Designing a minibinder for a mannose-6-phosphate isomerase type II C-terminal domain-containing protein

Target sequence: MNYSETRPWGLFTNLYDQSHTKVKSLEVKPHQKLSLQSHEKRSEHWMVVKGTATIHLDGKKFDLHPGEHVFIPVTSKHRLENATDEMIEVIEVQTGSYFGEDDIIRYEDDYNRR

Starting binder sequence: DQLELVKRIFRMFIDAIEAAENNPNVKFYSAEAEGASSSSGAHPPTDEEYRRHRGLFQRLLDRAEAQ

Every structure and every effect on binding described here comes from computation, and none has been measured in an experiment.

Step 1. Problem: In the starting binder, the first parent sequence, Gln2 hydrogen-bonds to target Asn2, Phe28 touches target His69 and Val70, and Ala31 meets target Leu57, Phe71 and Pro73. What do p.Gln2Leu, p.Phe28His and p.Ala31Arg do? Solution: Predicted affinity is about unchanged, and the parent stays. Leu2 touches target Met1, Asn2 and Leu15, and His28 hydrogen-bonds to target His69. Arg31 gains a salt bridge with target Asp58 but loses a backbone hydrogen bond to target Phe71, so gains and losses may cancel.

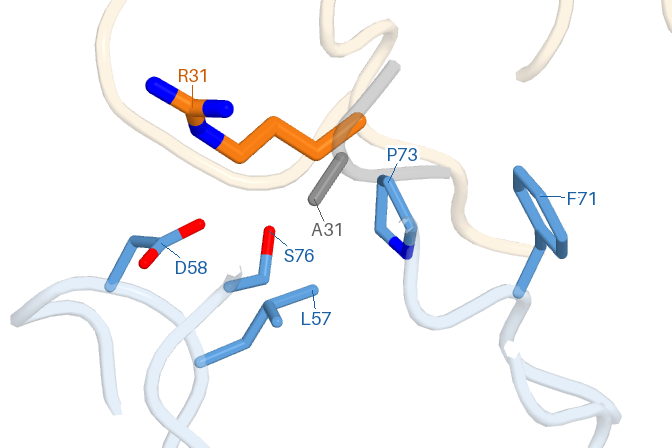
The p.Ala31Arg site near target Leu57, Asp58, Phe71 and Pro73, with the old side chain gray, the new one orange and target residues blue. In every panel, a dashed line is a polar contact in that particular model; the discussion ignores those that don't recur across predictions.

Step 2. Problem: The binder's Phe28 lies in its strand against target His69 and Val70, while Glu32 touches target Phe71 and His53 touches target His45 and Phe71. How do p.Phe28Gln, p.Glu32Phe and p.His53Leu fare? Solution: The calculation disfavors them. Phe32 and Leu53 both reach target Phe71, but Leu53 misses target His45 and Gln28 finds no lasting partner. Losing two rings from this aromatic patch probably costs packing.

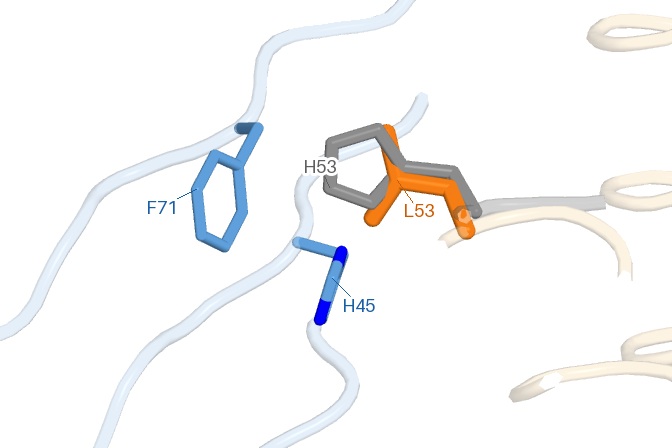
The p.His53Leu mutation beside target His45 and Phe71.

Step 3. Problem: Binder loop residue Lys27 makes backbone bonds to target Glu68 and His69, Ala31 makes one to target Phe71, and Leu56 in helix 2 touches target His45. What follows from p.Lys27Arg, p.Ala31Tyr and p.Leu56Asp? Solution: Predicted affinity falls. Arg27 adds a hydrogen bond to the backbone of target Asp63, but Tyr31 gives up its backbone bond and Asp56 disengages. Those losses may outweigh the gain.

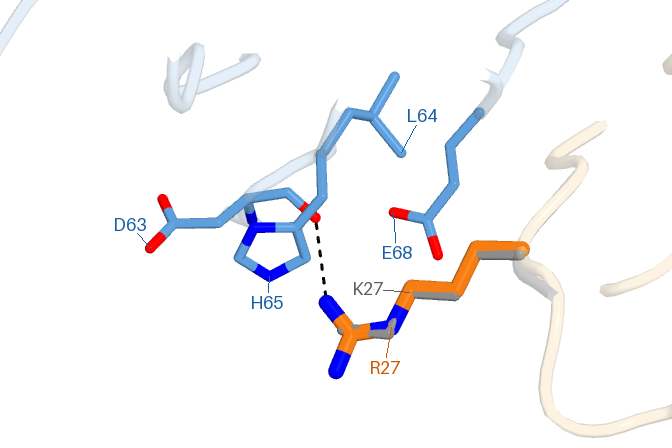
The p.Lys27Arg mutation with target Asp63, Leu64, His65 and Glu68.

Step 4. Problem: In binder helix 1, Phe13 sits in a pocket of target His45, Trp46, Met47, His69, Ile91 and Val93. Binder Ile17 and Phe28 also touch target His69, and Leu56 touches target His45. What happens with p.Phe13Thr, p.Ile17Thr, p.Phe28Tyr and p.Leu56Tyr? Solution: Predicted affinity falls sharply. The binder cannot be placed reliably, so its new contacts are unknown. Two small, polar threonines plausibly remove much of the hydrophobic binding surface.

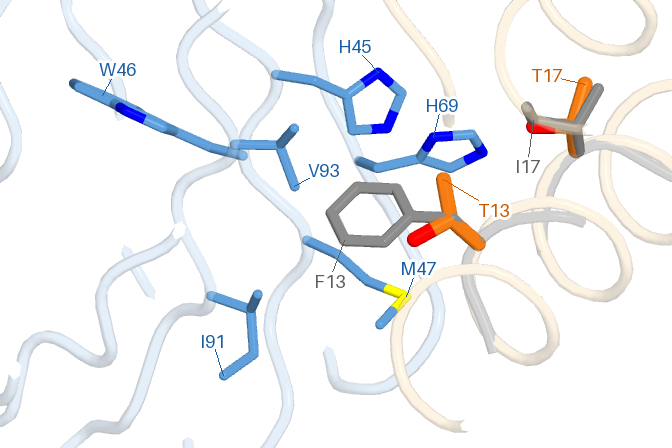
The p.Phe13Thr and p.Ile17Thr mutations with target His45, Trp46, Met47, His69, Ile91 and Val93.

Step 5. Problem: The binder's Gln2 bonds to target Asn2, Ile9 touches target Val23, Tyr29 rests on target Phe62 and Leu64, and Glu32 meets target Phe71. What is the effect of p.Gln2Asn, p.Ile9Trp, p.Tyr29Lys and p.Glu32Leu? Solution: This set is disfavored by the calculation. Trp9 shifts to target Val49 and Ile91, and Lys29 keeps its backbone pairing but leaves target Leu64. Binder Phe13 and Ile17 both lose target His69, suggesting that the bulky tryptophan displaces helix 1.

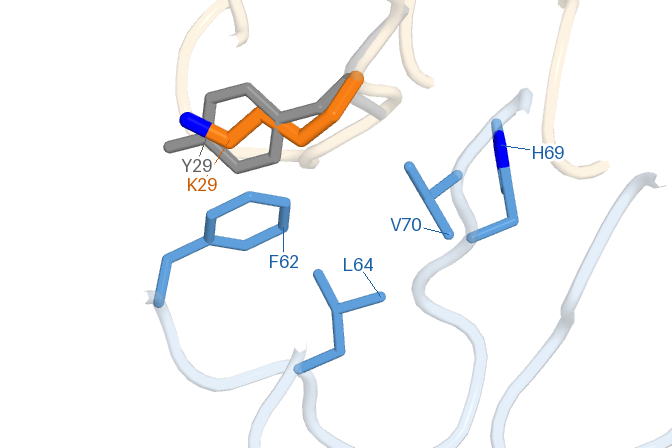
The p.Tyr29Lys mutation among target Phe62, Leu64, His69 and Val70.

Step 6. Problem: Binder Leu5 touches target Leu15, binder Phe13 fills the pocket, and Arg63 hydrogen-bonds to target His20. How does the design respond to p.Leu5Asn, p.Phe13Ile and p.Arg63Lys? Solution: Its predicted affinity falls. Ile13 retains only target Met47, Asn5 has no stable contact, and Lys63 merely grazes target His20. Hydrophobicity alone seems not to replace the reach of a flat ring.

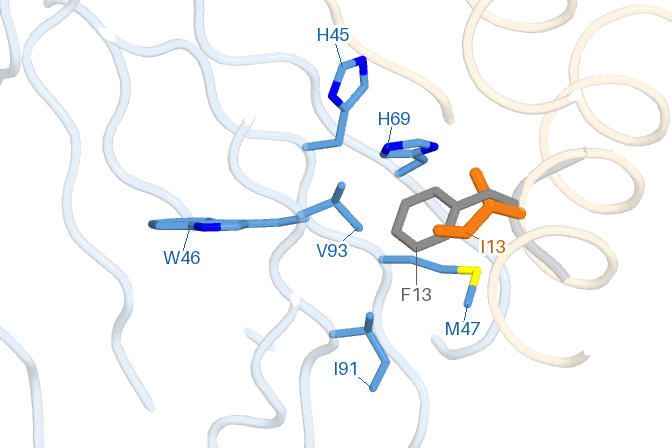
The p.Phe13Ile mutation facing target His45, Trp46, Met47, His69, Ile91 and Val93.

Step 7. Problem: Binder Gln2 bonds to target Asn2, while Ala16 just brushes target Met47 and Gly67, as Gly41 does target Lys60. What comes of p.Gln2Glu, p.Ala16Ser and p.Gly41Leu? Solution: The calculation has no clear preference, and the parent is retained. Glu2 bonds to the backbone of target Met1 and Asn2, Ser16 bonds to that of target Gly67, and Leu41 touches target Asp58. The new hydrogen bonds may only replace bonds to water.

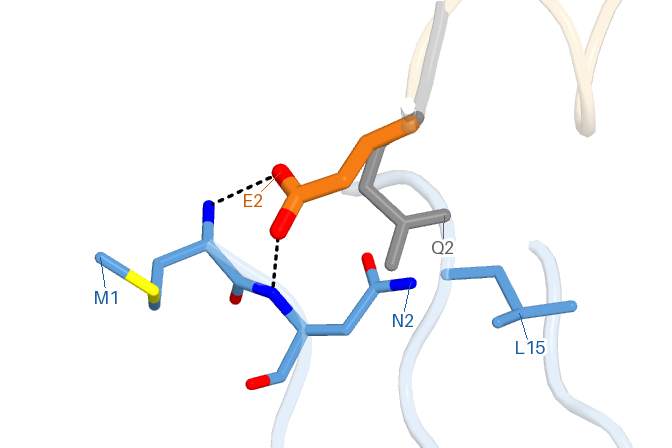
The p.Gln2Glu mutation near target Met1, Asn2 and Leu15.

Step 8. Problem: Binder Phe28 leans on target His69 and Val70, whereas Ser40 hardly reaches target Lys60 and Ala64 skims target Tyr16. What do p.Phe28Asp, p.Ser40Lys and p.Ala64His bring? Solution: They are strongly disfavored by the calculation, and no dependable bound structure emerges. Aspartate is a poor strand former and would sit near acidic target Glu68, which makes it a possible cause.

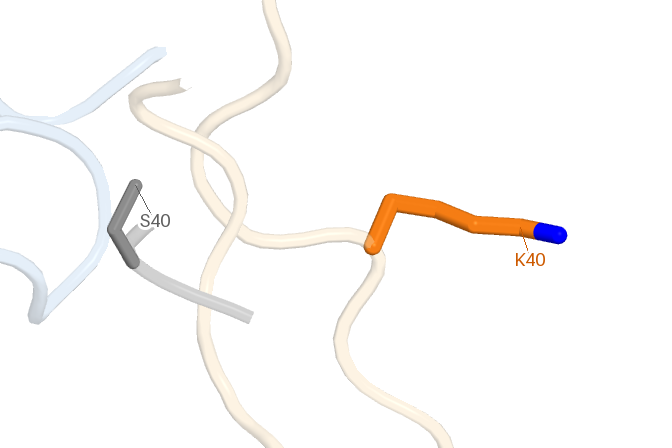
The p.Ser40Lys mutation, with the variant laid onto the parent's pose and no target residue close enough to draw.

Step 9. Problem: Binder Glu34, in a loop, and Tyr50 and Asp62, in helix 2, make no sustained target contact. How do p.Glu34Pro, p.Tyr50Lys and p.Asp62Ala fare? Solution: Predicted affinity falls. The new residues also stay off the target, and small shifts elsewhere do not explain the result. Proline might restrict the loop unfavorably.

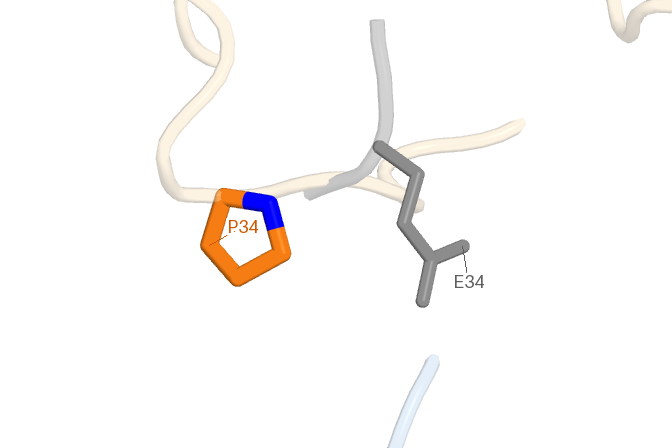
The p.Glu34Pro mutation, with the old binder laid onto the new pose and no target residue near enough to show.

Step 10. Problem: Binder Ala16 grazes target Met47 and Gly67, binder Ala33 has no regular partner, and Leu56 lies against target His45. What follows from p.Ala16Gly, p.Ala33Pro and p.Leu56Glu? Solution: Predicted affinity rises, and all three enter the parent sequence. Glu56 hydrogen-bonds to target His45, while Gly16 and Pro33 add no contacts. Glutamate apparently spans a gap that the shorter aspartate of step 3 cannot, though proline may also help by stiffening the loop.

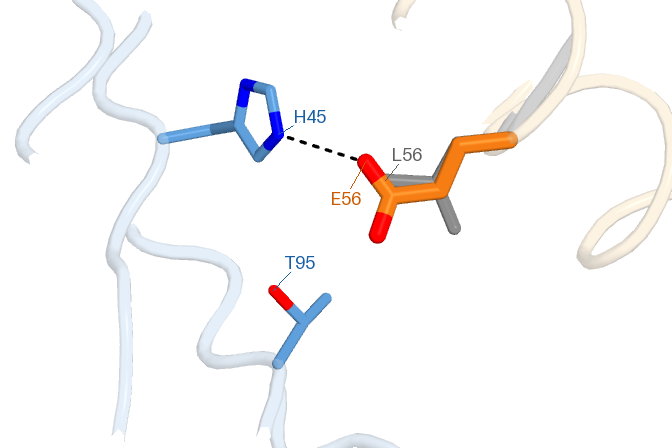
The p.Leu56Glu mutation beside target His45 and Thr95.

Step 11. Problem: Binder Ile9 touches target Val23 and Ile91, Lys27 lies along target Glu68, and binder Ala31 and Glu32 meet target Phe71 and Pro73. What happens with p.Ile9Met, p.Lys27Gly, p.Ala31Met and p.Glu32Ile? Solution: The calculation disfavors the combination. Met9 trades target Val23 for Leu15, Gly27 keeps only its backbone bonds, and Met31 and Ile32 largely let go. The segments flanking the binder's strand probably fit less closely.

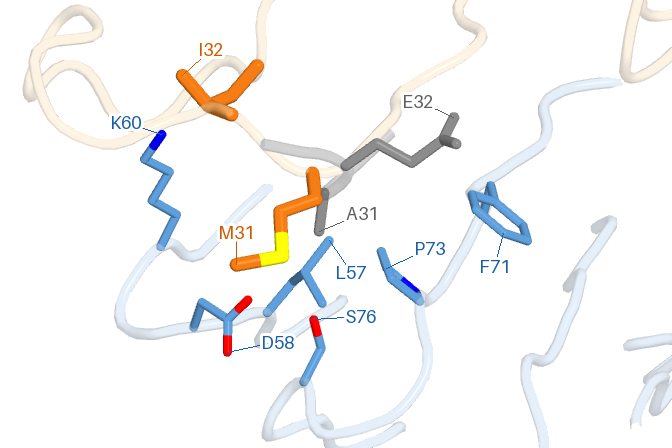
The p.Ala31Met and p.Glu32Ile mutations near target Leu57, Asp58, Phe71 and Pro73.

Step 12. Problem: Binder Phe13 occupies the pocket, loop residue Ala42 touches target Phe62, and Arg63 bonds to target His20. What is the effect of p.Phe13Gln, p.Ala42Thr and p.Arg63Trp? Solution: There is a large fall in predicted affinity. Gln13 hydrogen-bonds to target His69 but otherwise touches only target Met47. Thr42 adds target Lys60 and Trp63 adds target Tyr16, seemingly too little to offset an underfilled pocket.

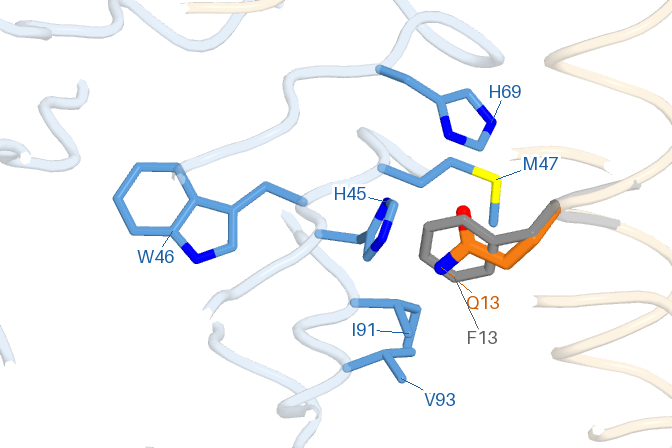
The p.Phe13Gln mutation with target His45, Trp46, Met47, His69, Ile91 and Val93.

Step 13. Problem: Binder Asp15 in helix 1, Ser39 in a loop, and Glu49 and Asp62 in helix 2 all lack lasting target contacts. What do p.Asp15Ala, p.Ser39Glu, p.Glu49Gln and p.Asp62Ala do? Solution: They are favored by the calculation and carried forward. None of the new residues engages the target, so direct contacts offer no explanation. Less negative charge, or alanine's preference for helices, may contribute.

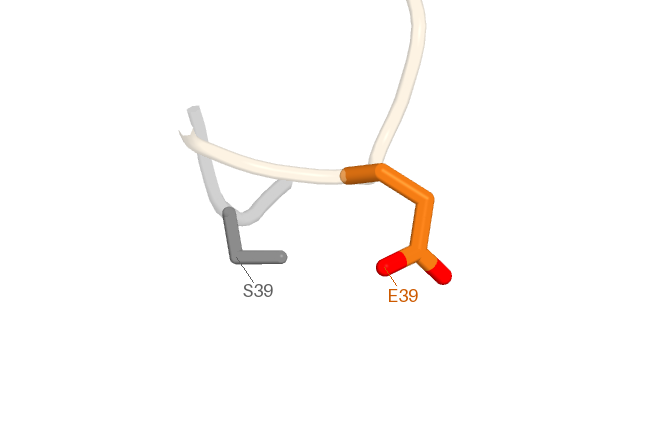
The p.Ser39Glu mutation, with no target residue close enough to draw.

Step 14. Problem: Binder Phe13 fills the pocket, Asn25 brushes target Glu68, Ala42 touches target Leu57 and Phe62, and Glu56 bonds to target His45. What comes of p.Phe13Gln, p.Asn25Gly, p.Ala42Ser and p.Glu56Asp? Solution: Predicted affinity falls steeply. Gln13 again bonds to target His69 while vacating most of the pocket, Ser42 loses target Leu57, and Asp56 misses target His45. The mutation shared with step 12 is the leading suspect.

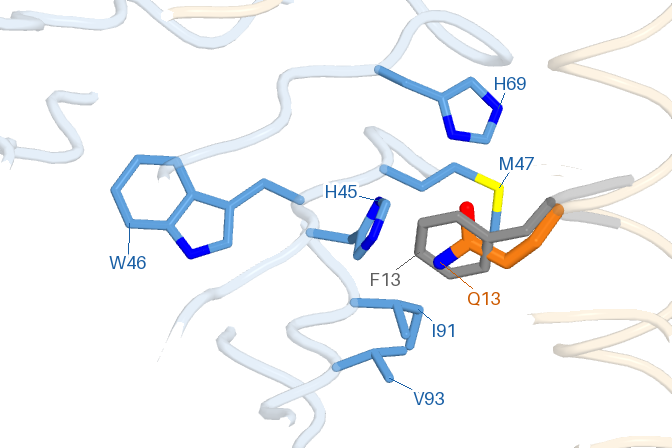
The p.Phe13Gln site, showing target His45, Trp46, Met47, His69, Ile91 and Val93.

Step 15. Problem: Near the binder's N terminus, Leu3 scarcely reaches target Tyr16, while binder Pro45 and Tyr50 have no consistent partners. How does the design respond to p.Leu3Tyr, p.Pro45Ala and p.Tyr50Lys? Solution: Predicted affinity rises, giving a new parent sequence. Tyr3 settles against target Tyr16 and Ala42 gains target Lys60, either of which may help; Ala45 and Lys50 stay off the target. Two mutations from step 9 have now appeared in favored sets, pointing to p.Glu34Pro as the likely liability there.

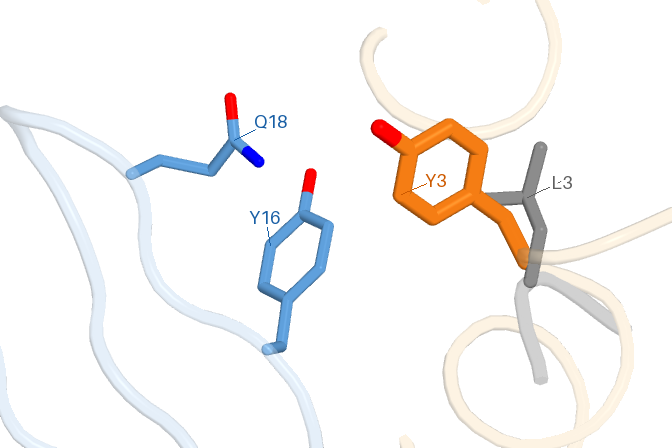
The p.Leu3Tyr mutation beside target Tyr16 and Gln18.

Step 16. Problem: Binder Ala31 pairs with the backbone of target Phe71, Glu32 touches target Phe71 and Pro73, and Glu56 bonds to target His45. What do p.Ala31Val, p.Glu32Pro and p.Glu56Phe bring? Solution: The calculation disfavors this variant. Val31 loses the backbone bond, although binder Ser30 gains a bond to target Phe71, and Pro32 disengages. Phe56 touches target His45 and Thr95 without hydrogen bonding. A rearranged loop and the lost polar contact could both matter.

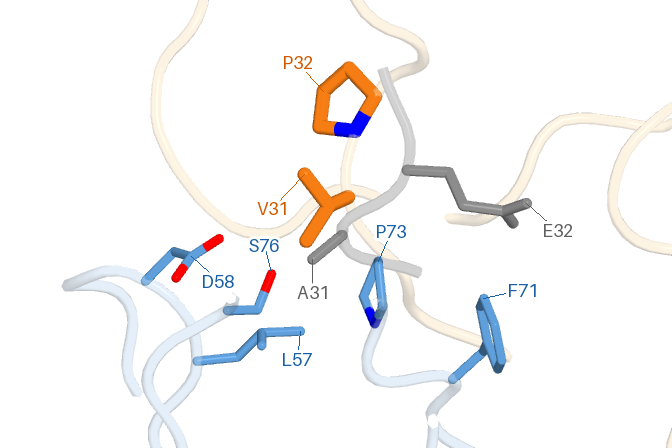
The p.Ala31Val and p.Glu32Pro mutations with target Leu57, Asp58, Phe71 and Pro73.

Step 17. Problem: Binder Val6 touches target Leu15 and Tyr16, binder Phe13 holds the pocket, and Phe28 rests on target His69. What follows from p.Val6Met, p.Phe13Asp and p.Phe28Trp? Solution: Predicted affinity falls. Met6 adds target Val23 and Trp28 adds target His45 and Phe71, but Asp13 only skims the pocket. Larger neighbors apparently cannot compensate for a short, charged residue at this mostly hydrophobic site.

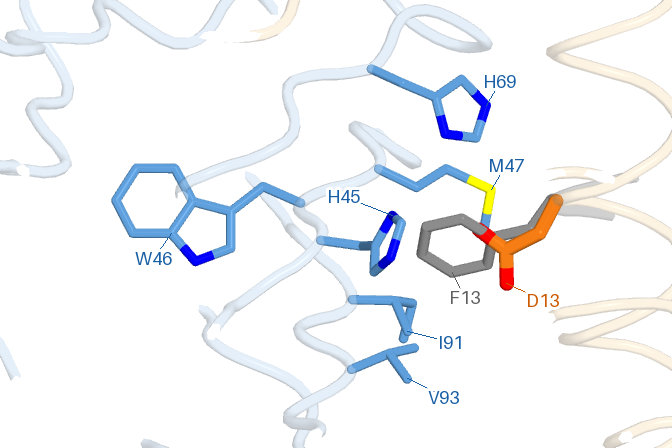
The p.Phe13Asp mutation facing target His45, Trp46, Met47, His69, Ile91 and Val93.

Step 18. Problem: Binder Val6 meets target Leu15 and Tyr16; Phe10 covers target Tyr16, Val23 and Val93; Lys27 bonds to target Asp63, Glu68 and His69; and Phe57 touches target His45 and Val93. How do p.Val6Thr, p.Phe10Val, p.Lys27Arg and p.Phe57Ile fare? Solution: They are disfavored by the calculation. Arg27 and Ile57 keep the same partners and Thr6 bonds to the backbone of target Leu15, but Val10 makes no lasting contact. The missing ring at position 10 is the likeliest cost.

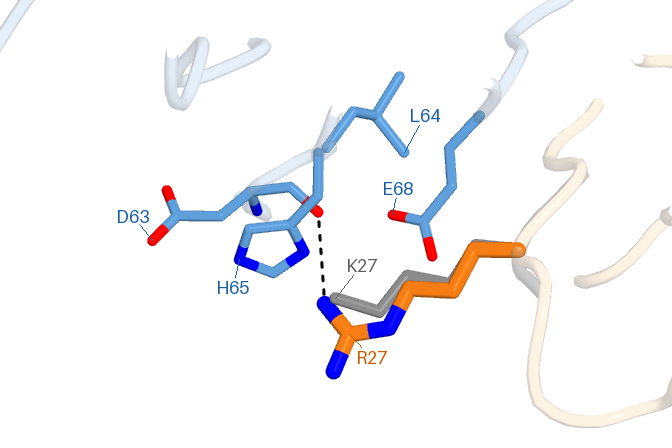
The p.Lys27Arg site near target Asp63, Leu64, His65 and Glu68.

Step 19. Problem: Binder Phe13 sits in the pocket, Lys27 touches target Leu64 and Glu68, Tyr29 touches target Phe62 and Leu64, and Glu32 meets target Phe71 and Pro73. What happens with p.Phe13Gly, p.Lys27Arg, p.Tyr29Phe and p.Glu32Asp? Solution: Predicted affinity falls. Gly13 leaves the pocket nearly empty, Arg27 preserves its contacts, Phe29 exchanges target Leu64 for Val70, and Asp32 loses target Pro73. Binder His53 and Glu56 also release target His45, suggesting that the disturbance spreads to helix 2.

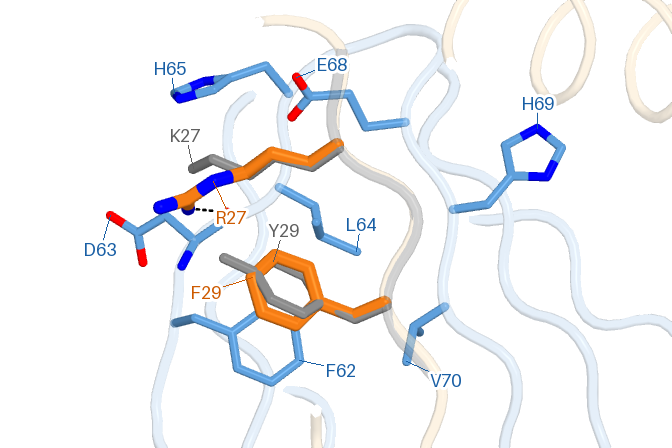
The p.Lys27Arg and p.Tyr29Phe mutations with target Phe62, Asp63, Leu64, Glu68, His69 and Val70.

The best design overall comes from step 15, with predicted affinity far above that of the start. It carries p.Leu3Tyr, p.Asp15Ala, p.Ala16Gly, p.Ala33Pro, p.Ser39Glu, p.Pro45Ala, p.Glu49Gln, p.Tyr50Lys, p.Leu56Glu and p.Asp62Ala.

Final binder sequence: DQYELVKRIFRMFIAGIEAAENNPNVKFYSAEPEGASSESGAHPATDEQKRRHRGEFQRLLARAEAQ

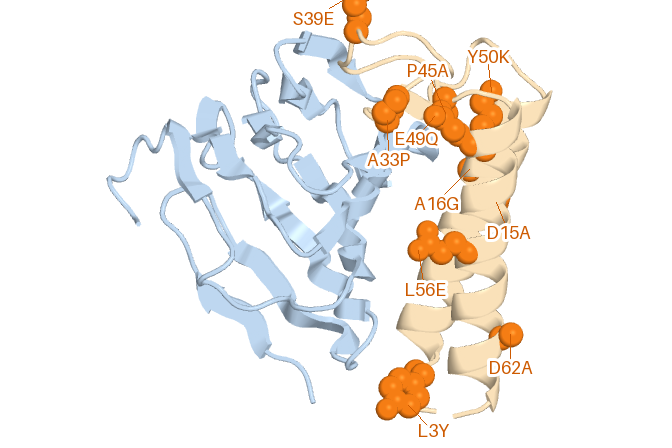
The whole final complex, with the target pale blue, the binder pale orange and side chains that differ from the start as orange spheres.

Because mutations come in groups, what this target wants at any one position is an inference. Above all, the predictions favor a hydrophobic face on binder helix 1, with Phe13 in the pocket around target Met47 and Phe10 across target Tyr16, Val23 and Val93. The binder's aliphatic Leu5, Val6, Ile9 and Ile17 support these rings.

They also favor a binder segment whose backbone pairs with target His69 and Phe71, carrying a long side chain at 27, rings at 28 and 29, a small alanine at 31 and glutamate at 32. In helix 2, the favored designs place His53, Phe57 and a hydrogen-bonding Glu56 around target His45. At the rim, the best design adds an aromatic Tyr3 against target Tyr16.

The predictions argue against smaller or polar replacements for binder Phe13, against shrinking Phe10, and against aspartate or an aromatic ring at 56. Every larger residue tried at 31 loses its backbone bond, and only the set with a salt-bridging arginine there breaks even. Extra contacts at the edges never rescue predicted affinity once the central pocket loses its ring.